Side chains at the interface of a minibinder and ribosomal protein bL17

One helical arginine of the target lay against two binder glutamates at once, pairing its charge with both. It belonged to the large ribosomal subunit protein bL17 of Deinococcus geothermalis, where the site combined many basic side chains with a nonpolar patch of alanine and leucine. None of the 87-residue minibinders below was made or tested, so structures and outcomes alike are predictions.

Target sequence: MRHGKAGRKLNRNSSARVALARAQATALLREGRIQTTLTKAKELRPYVEKLITTAKGGDLHARRLIARDIHDKDVVRKVMNEVAPRYAERQGGYTRILRVGTRRGDGVTMALIELV

Starting binder, the initial baseline: GEEADPNTDEGRENRRDELEESTPLFVKFLEDDGIEVSPEGEAVIRALIRQYQARNGGRDFTEYDYYVLARKVTRAVRAVVRAEAAQ

Predicted structure:
Amino acid sequence: MRHGKAGRKLNRNSSARVALARAQATALLREGRIQTTLTKAKELRPYVEKLITTAKGGDLHARRLIARDIHDKDVVRKVMNEVAPRYAERQGGYTRILRVGTRRGDGVTMALIELV
Amino acid sequence: GEEADPNTDEGRENRRDELEESTPLFVKFLEDDGIEVSPEGEAVIRALIRQYQARNGGRDFTEYDYYVLARKVTRAVRAVVRAEAAQ
Repeated sequence: MRHGKAGRKLNRNSSARVALARAQATALLREGRIQTTLTKAKELRPYVEKLITTAKGGDLHARRLIARDIHDKDVVRKVMNEVAPRYAERQGGYTRILRVGTRRGDGVTMALIELV
Repeated sequence: GEEADPNTDEGRENRRDELEESTPLFVKFLEDDGIEVSPEGEAVIRALIRQYQARNGGRDFTEYDYYVLARKVTRAVRAVVRAEAAQ
């Protein structure tokens, strides 16, 4: 049935997009920097900064909230114990985005997003 | 919802659809990160999807499954890129 296949494909794309966004956030928090398109970096920034702000709460509730989005236990621990404390005296602005050129073929602007 | 039986015609079709539809999503994900996906890299992506499908009994992928695959695919394709660059 075409209708059933179309619905399954839509669910697959949506689930995959959420998972890939979480994987990018995890990679940024783990590595301190990642390369992606400028558009994706701009979308990722508020998401990651909200996670860091949440983690500054420092308690079990904060950890549980972070763990809903960051499935890697080692990265959750790093965010709670290393990343968030780094920014205890700062309100936002935990990341910066640097343009690193254009991708060949389609001209898309590539960017580096990193923890400051 | 109940997942399709992997040994039915519907289950076999779903596994093929997942492989063919998810492979380009992972390719785009990696290329957006500046990782060039060679034919060998794409083959590795497809192999990892098939392996994961087999391990999970062919059930539909959840969001967590895609998250795990994204990490595995990224690591594996980066290794392919490093090996090709060393040649």

The first mutant carried L25I, in binder helix 1, where the leucine had rested against target N13. With L25I, the binder was predicted to bind less tightly. The mutant could not be placed reliably on the target, though branching near the backbone may have suited the helix poorly.

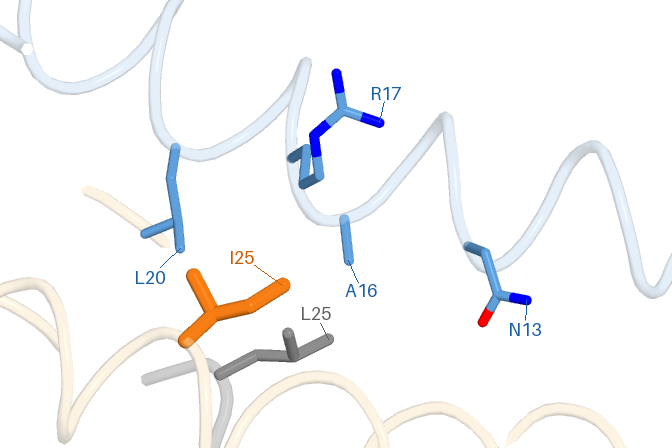
L25I near target N13, A16, R17 and L20, with the old side chain gray, the new one orange and target residues blue. Only one of the repeated predictions is pictured each time, with dashes for its possible hydrogen bonds; the text goes by what most predictions agree on, which may be fewer bonds.

D17E lengthened a helix 1 aspartate that had formed a salt bridge with target K5. The mutation lowered predicted affinity. The charge was conserved, and without a dependable bound structure the loss went unexplained.

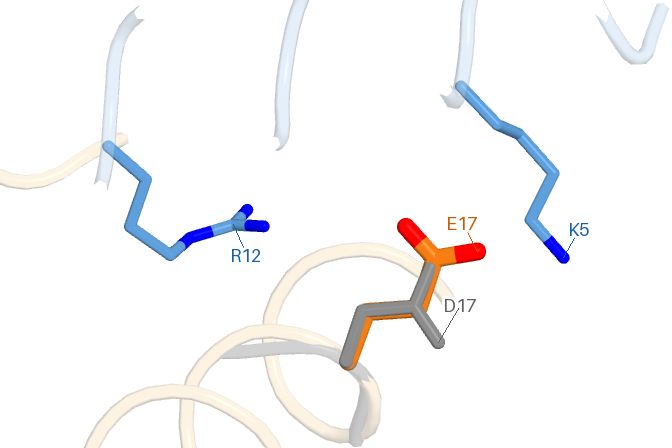
D17E overlaid on the baseline pose, beside target K5 and R12.

D33H and E63F together replaced two binder acids: D33 in helix 1 had hydrogen-bonded to target Q24 and T36, and E63 in helix 3 had paired with target R22. Against the baseline, predicted binding was worse. The new contacts were uncertain. Removing negative charge opposite a basic surface was a plausible cost, but neither mutation could be singled out.

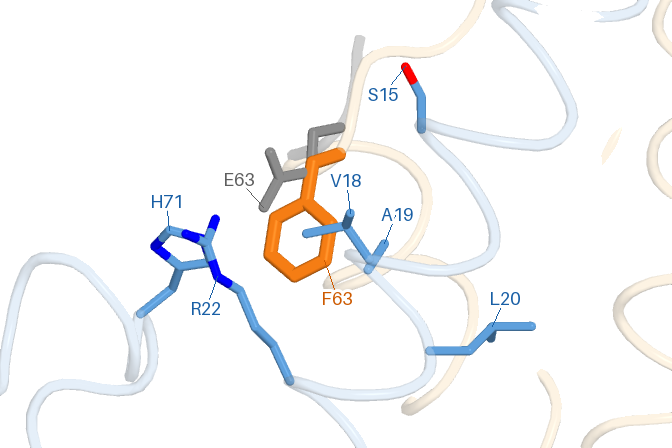
E63F overlaid on the baseline pose, near target V18, A19, R22 and H71.

F29M put a flexible chain in place of a helix 1 ring that had lain against target L20 and Q24. It pushed computed binding downward. No trustworthy arrangement emerged, but methionine may have covered that surface less well than a flat ring.

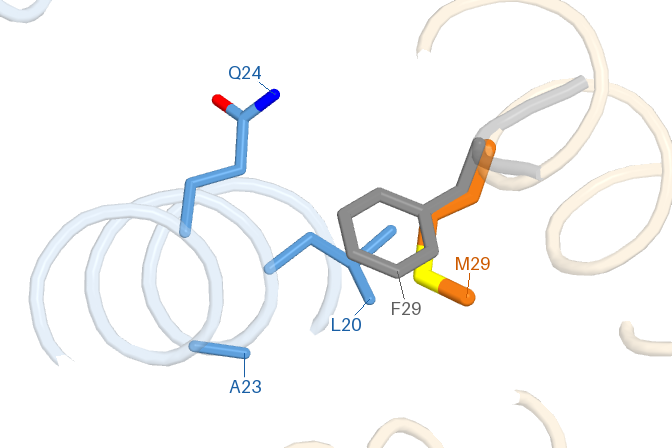
F29M overlaid on the baseline pose, with target L20, A23 and Q24.

The next mutant combined D32E and Y64N. Binder D32 had touched target T37 and K40, sharing a backbone hydrogen bond with the former and a salt bridge with the latter, while Y64 in helix 3 had leaned on target H71. The modelled hold loosened, and the binder's position was unclear. Either the longer acid or the missing ring could have been responsible.

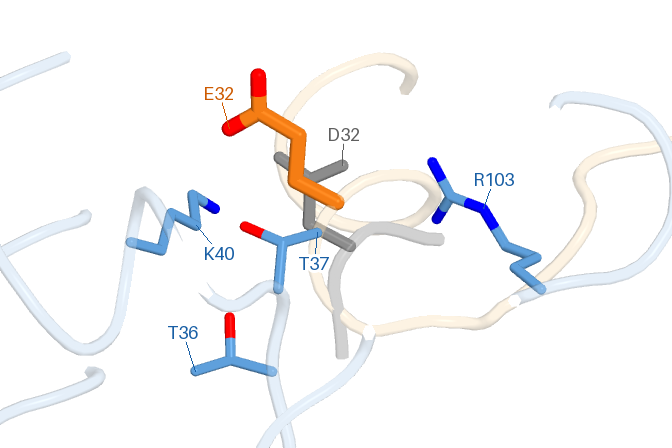
D32E beside target T36, T37, K40 and R103.

F26Y and F29V altered both helix 1 phenylalanines that had met target L20, the second also reaching Q24. With this pair, the binder was expected to bind less tightly. Its contacts could not be assigned, though a hydroxyl beside leucine or a shorter side chain might each have spoiled the nonpolar fit.

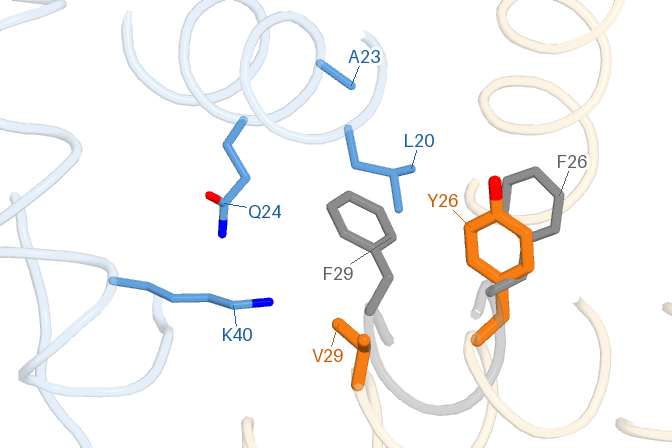
F26Y and F29V overlaid on the baseline pose, near target L20, A23, Q24 and K40.

L25S made the binder leucine next to target N13 small and polar. It reduced computed affinity and left the docking unresolved. Serine, like isoleucine, favors helices less than leucine does, which offered one possible reason for both results.

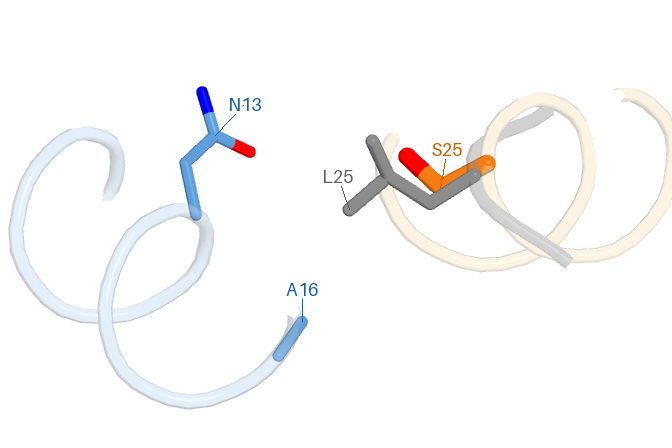
L25S overlaid on the baseline pose, beside target N13 and A16.

E63L exchanged the binder's salt-bridge partner for target R22 for a nonpolar residue. The prediction came out worse than for the baseline. There was no reliable complex to inspect, but leucine could not have kept the charge pair.

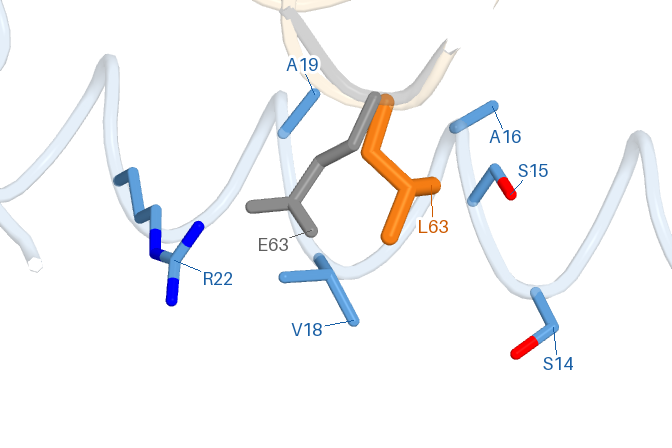
E63L overlaid on the baseline pose, near target S15, V18, A19 and R22.

E63R and A70L, both in helix 3, reversed the charge facing target R22 and enlarged an alanine that had grazed target L20 and A23. Together they drove predicted binding down. With the geometry uncertain, repulsion between arginines and crowding by leucine both remained possible.

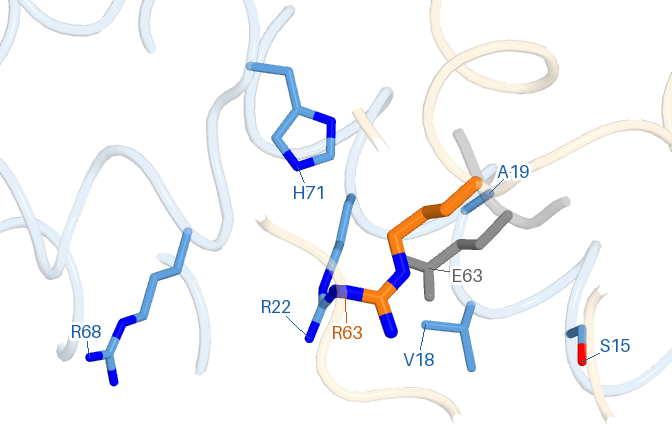
E63R among target V18, A19, R22, R68 and H71.

E63M offered target R22 a flexible, uncharged neighbor in place of the binder glutamate. The predicted grip slackened, again without a settled structure. Taken with leucine, this suggested that nonpolar bulk was no substitute for the carboxylate.

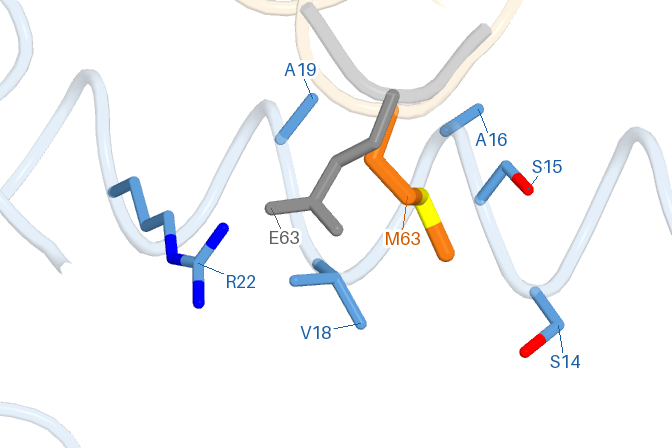
E63M overlaid on the baseline pose, near target S15, V18, A19 and R22.

F26V shrank one of the binder rings resting on target L20. With F26V, the binder was modelled as binding less tightly, so the starting design remained the baseline. The mutant's placement was doubtful, but valine may have been too short to reach the leucine.

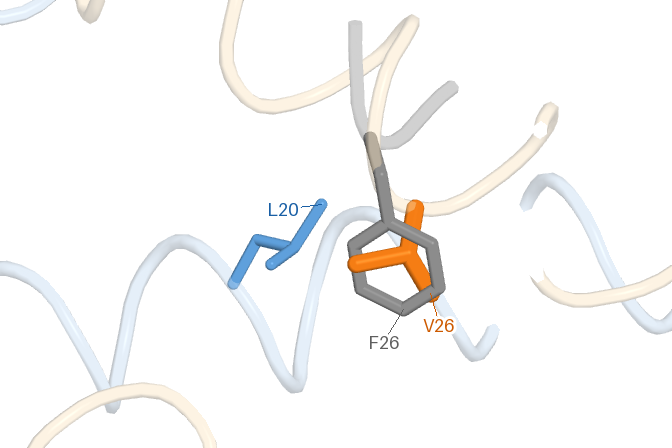
F26V next to target L20.

D17E was then paired with Y52Q. Binder D17 had bridged to target K5, whereas Y52, in helix 2, had made no lasting contact with the target. The pair raised predicted affinity greatly, and this mutant became the baseline. E17 formed salt bridges with both target K5 and R12, while Q52 found no steady partner there. Since D17E alone had done worse, the added bridge was an incomplete explanation. Y52Q apparently mattered, by itself or with E17, perhaps through the way the binder's helices sat together.

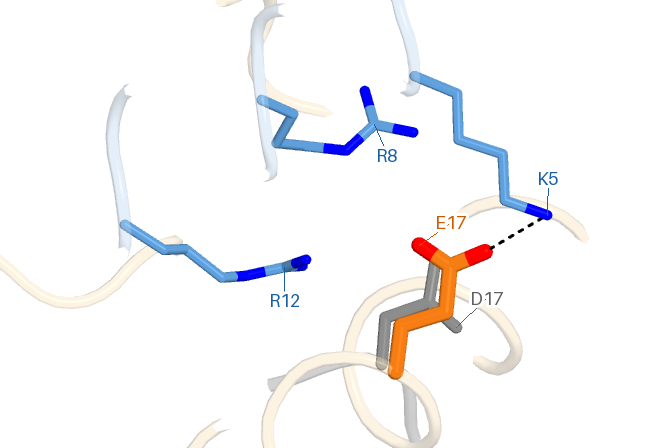
D17E with target K5, R8 and R12.

R71M removed a positive charge from binder helix 3, where the arginine only brushed target D72 in the new baseline. By comparison, predicted binding was better, and the mutation was kept. M71 settled against target A23 and T26. Binder E63 gained contact with target H71, and binder Y67 a hydrogen bond to the backbone of target D72, although binder N14 lost one to target R12. Methionine probably suited the methyl groups of alanine and threonine. It may also have eased repulsion from target R30, which had lain near the arginine in the starting design.

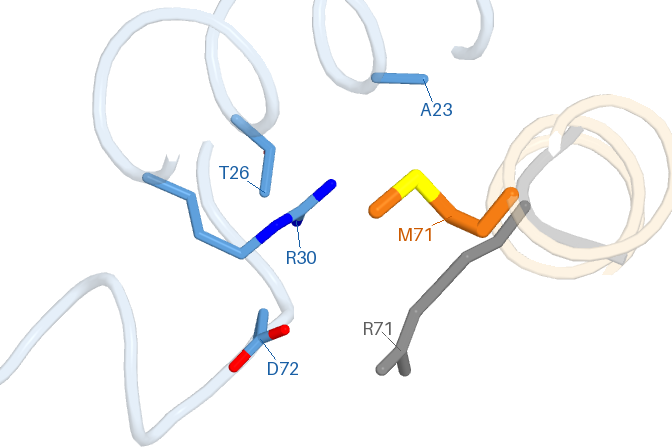
R71M among target A23, T26, R30 and D72.

D33Q put a longer, neutral amide where the binder aspartate had hydrogen-bonded to target Q24 and T36. It pushed computed binding upward and joined the baseline. Yet Q33 only skimmed target Q24, Q35, T36 and M110, and binder D32 lost its packing and salt bridge with target K40. The contacts did not explain the gain.

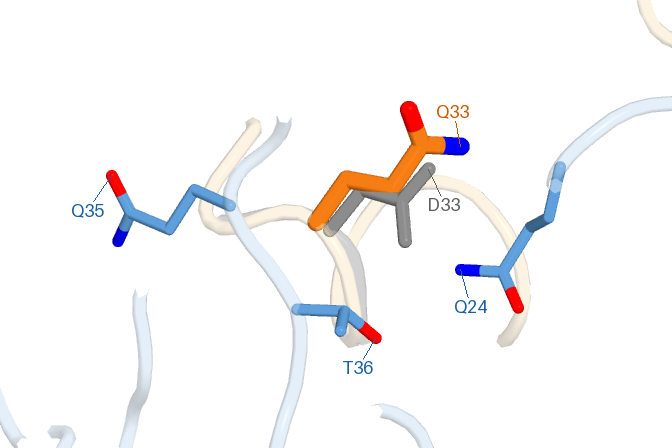
D33Q beside target Q24, Q35 and T36.

S22Q enlarged a helix 1 serine that had been in slight contact with target R12. The modelled hold loosened sharply, and the serine stayed. Q22 made only glancing contact with target R12, N13 and A16. Meanwhile binder E18 lost its salt bridge to R12, and binder Y67 its hydrogen bonds to the backbone of target H71 and D72. Losses on two helices suggested that the extra bulk had shifted the binder as a whole.

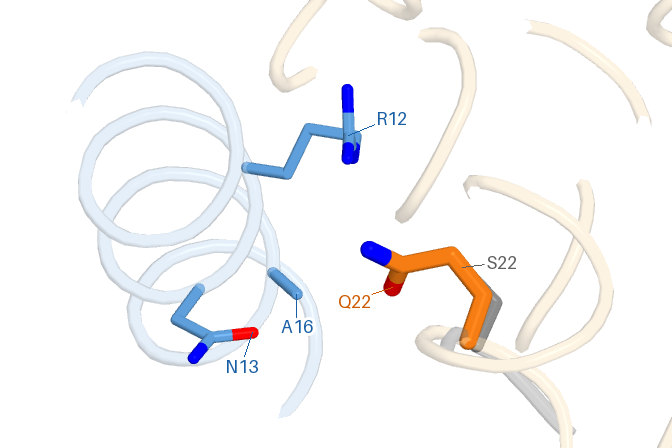
S22Q near target R12, N13 and A16.

E18K and Y66N came together. E18 in helix 1 had lain along target R12 in a salt bridge, and Y66 in helix 3 had covered target R12, S15 and A16. The binder was predicted to bind about as tightly as before, and the baseline stood. K18 still touched R12, while N66 hydrogen-bonded to S15 and rested on A16. Binder F29 gained target A23, but binder Y67 lost its contacts with target R22 and T26. Gains and losses may have roughly cancelled.

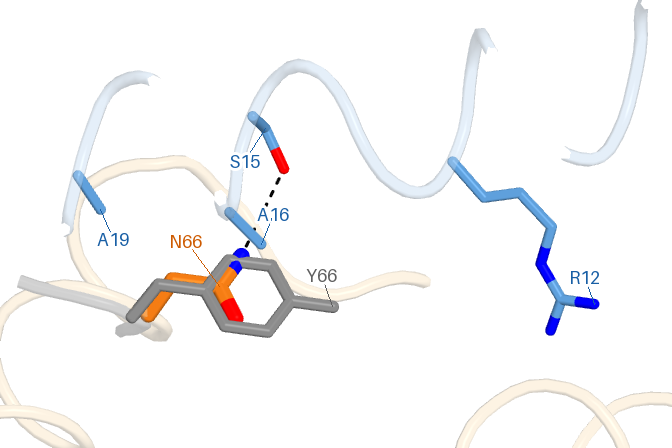
Y66N with target R12, S15, A16 and A19.

N14D and E18Q moved a negative charge along helix 1, where N14 had hydrogen-bonded to target R8 and E18 had paired with target R12. They left computed affinity essentially unchanged and were not kept. D14 formed a salt bridge with R8, while Q18 scarcely reached R12, so one charge pair seemed to stand in for another.

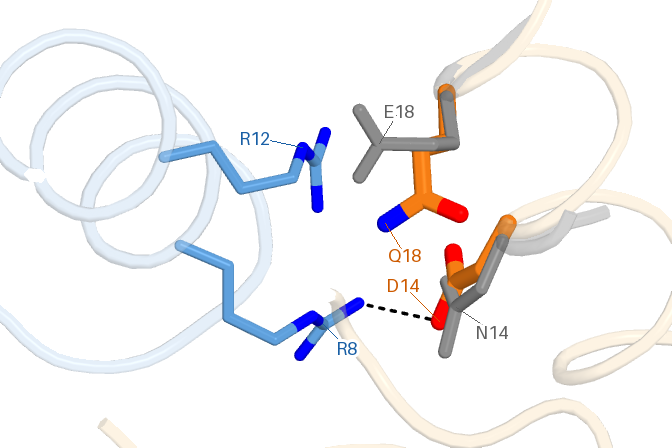
N14D and E18Q beside target R8 and R12.

E17K reversed a helix 1 charge that formed a salt bridge with target R12 in the baseline. The two designs were about equivalent in predicted binding, and E17 stayed. K17 had no persistent target contact, and binder Y66 came away from R12. That bridge appeared dispensable, perhaps because binder E18 and E21 also paired with the same arginine.

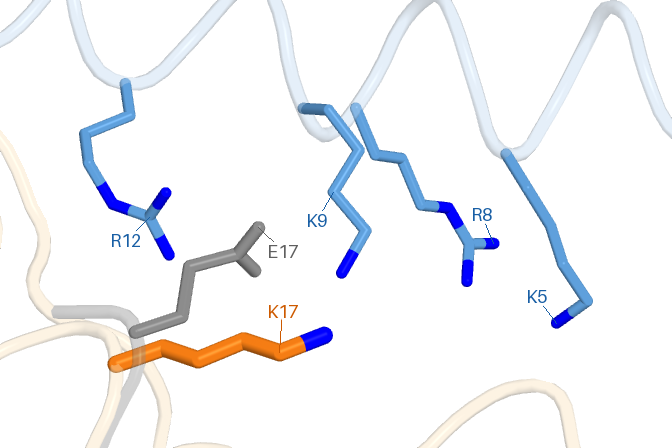
E17K near target K5, R8, K9 and R12.

Y67R replaced a helix 3 tyrosine that had nestled among target R22, A23, T26 and H71, hydrogen-bonding to T26 and to the backbone of H71 and D72. It sent predicted binding steeply downward and was discarded. R67 retained only H71 as a partner, through packing and a hydrogen bond. Binder E63 also lost target H71, and binder Y66 lost target R12. Arginine probably could not reproduce the fit of the ring and its hydroxyl, and it brought a like charge toward target R22.

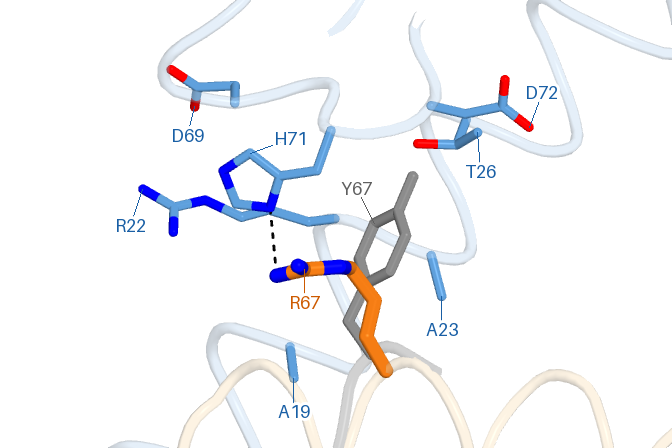
Y67R among target R22, A23, T26, H71 and D72.

The best design overall carried D17E, D33Q, Y52Q and R71M. It had a confidently modelled interface and was predicted to bind far better than the start.

Final sequence: GEEADPNTDEGRENRREELEESTPLFVKFLEDQGIEVSPEGEAVIRALIRQQQARNGGRDFTEYDYYVLAMKVTRAVRAVVRAEAAQ

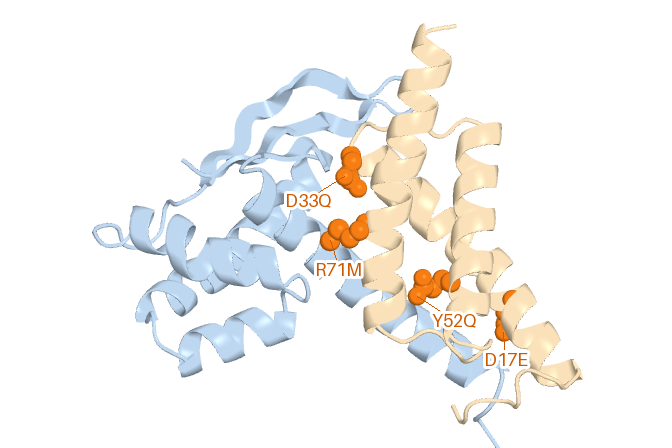
The final complex, with the target pale blue, the binder pale orange and side chains that differ from the start as orange spheres.

The predictions favored a binder whose helix 3 offered tyrosine at 67 to the surface between target R22, T26 and H71, methionine rather than arginine at 71 over target A23 and T26, and glutamate at 63 opposite target R22. On helix 1 they favored phenylalanines at 26 and 29 over target L20, and leucine at 25. The case for those three positions and for 63 was less secure, since it rested on mutants with uncertain structures. Binder E31 and D32 added backbone hydrogen bonds around target R103, T36 and T37. Glutamine was preferred at 33 and, alongside E17, at 52, for reasons the contacts did not reveal.

Facing target R12, the favored binder carried acids at 17, 18 and 21, although mutants lacking the acid at either 17 or 18 fared about as well. The changes the predictions most strongly advised against were enlarging the small serine at 22 to glutamine and trading the tyrosine at 67 for arginine.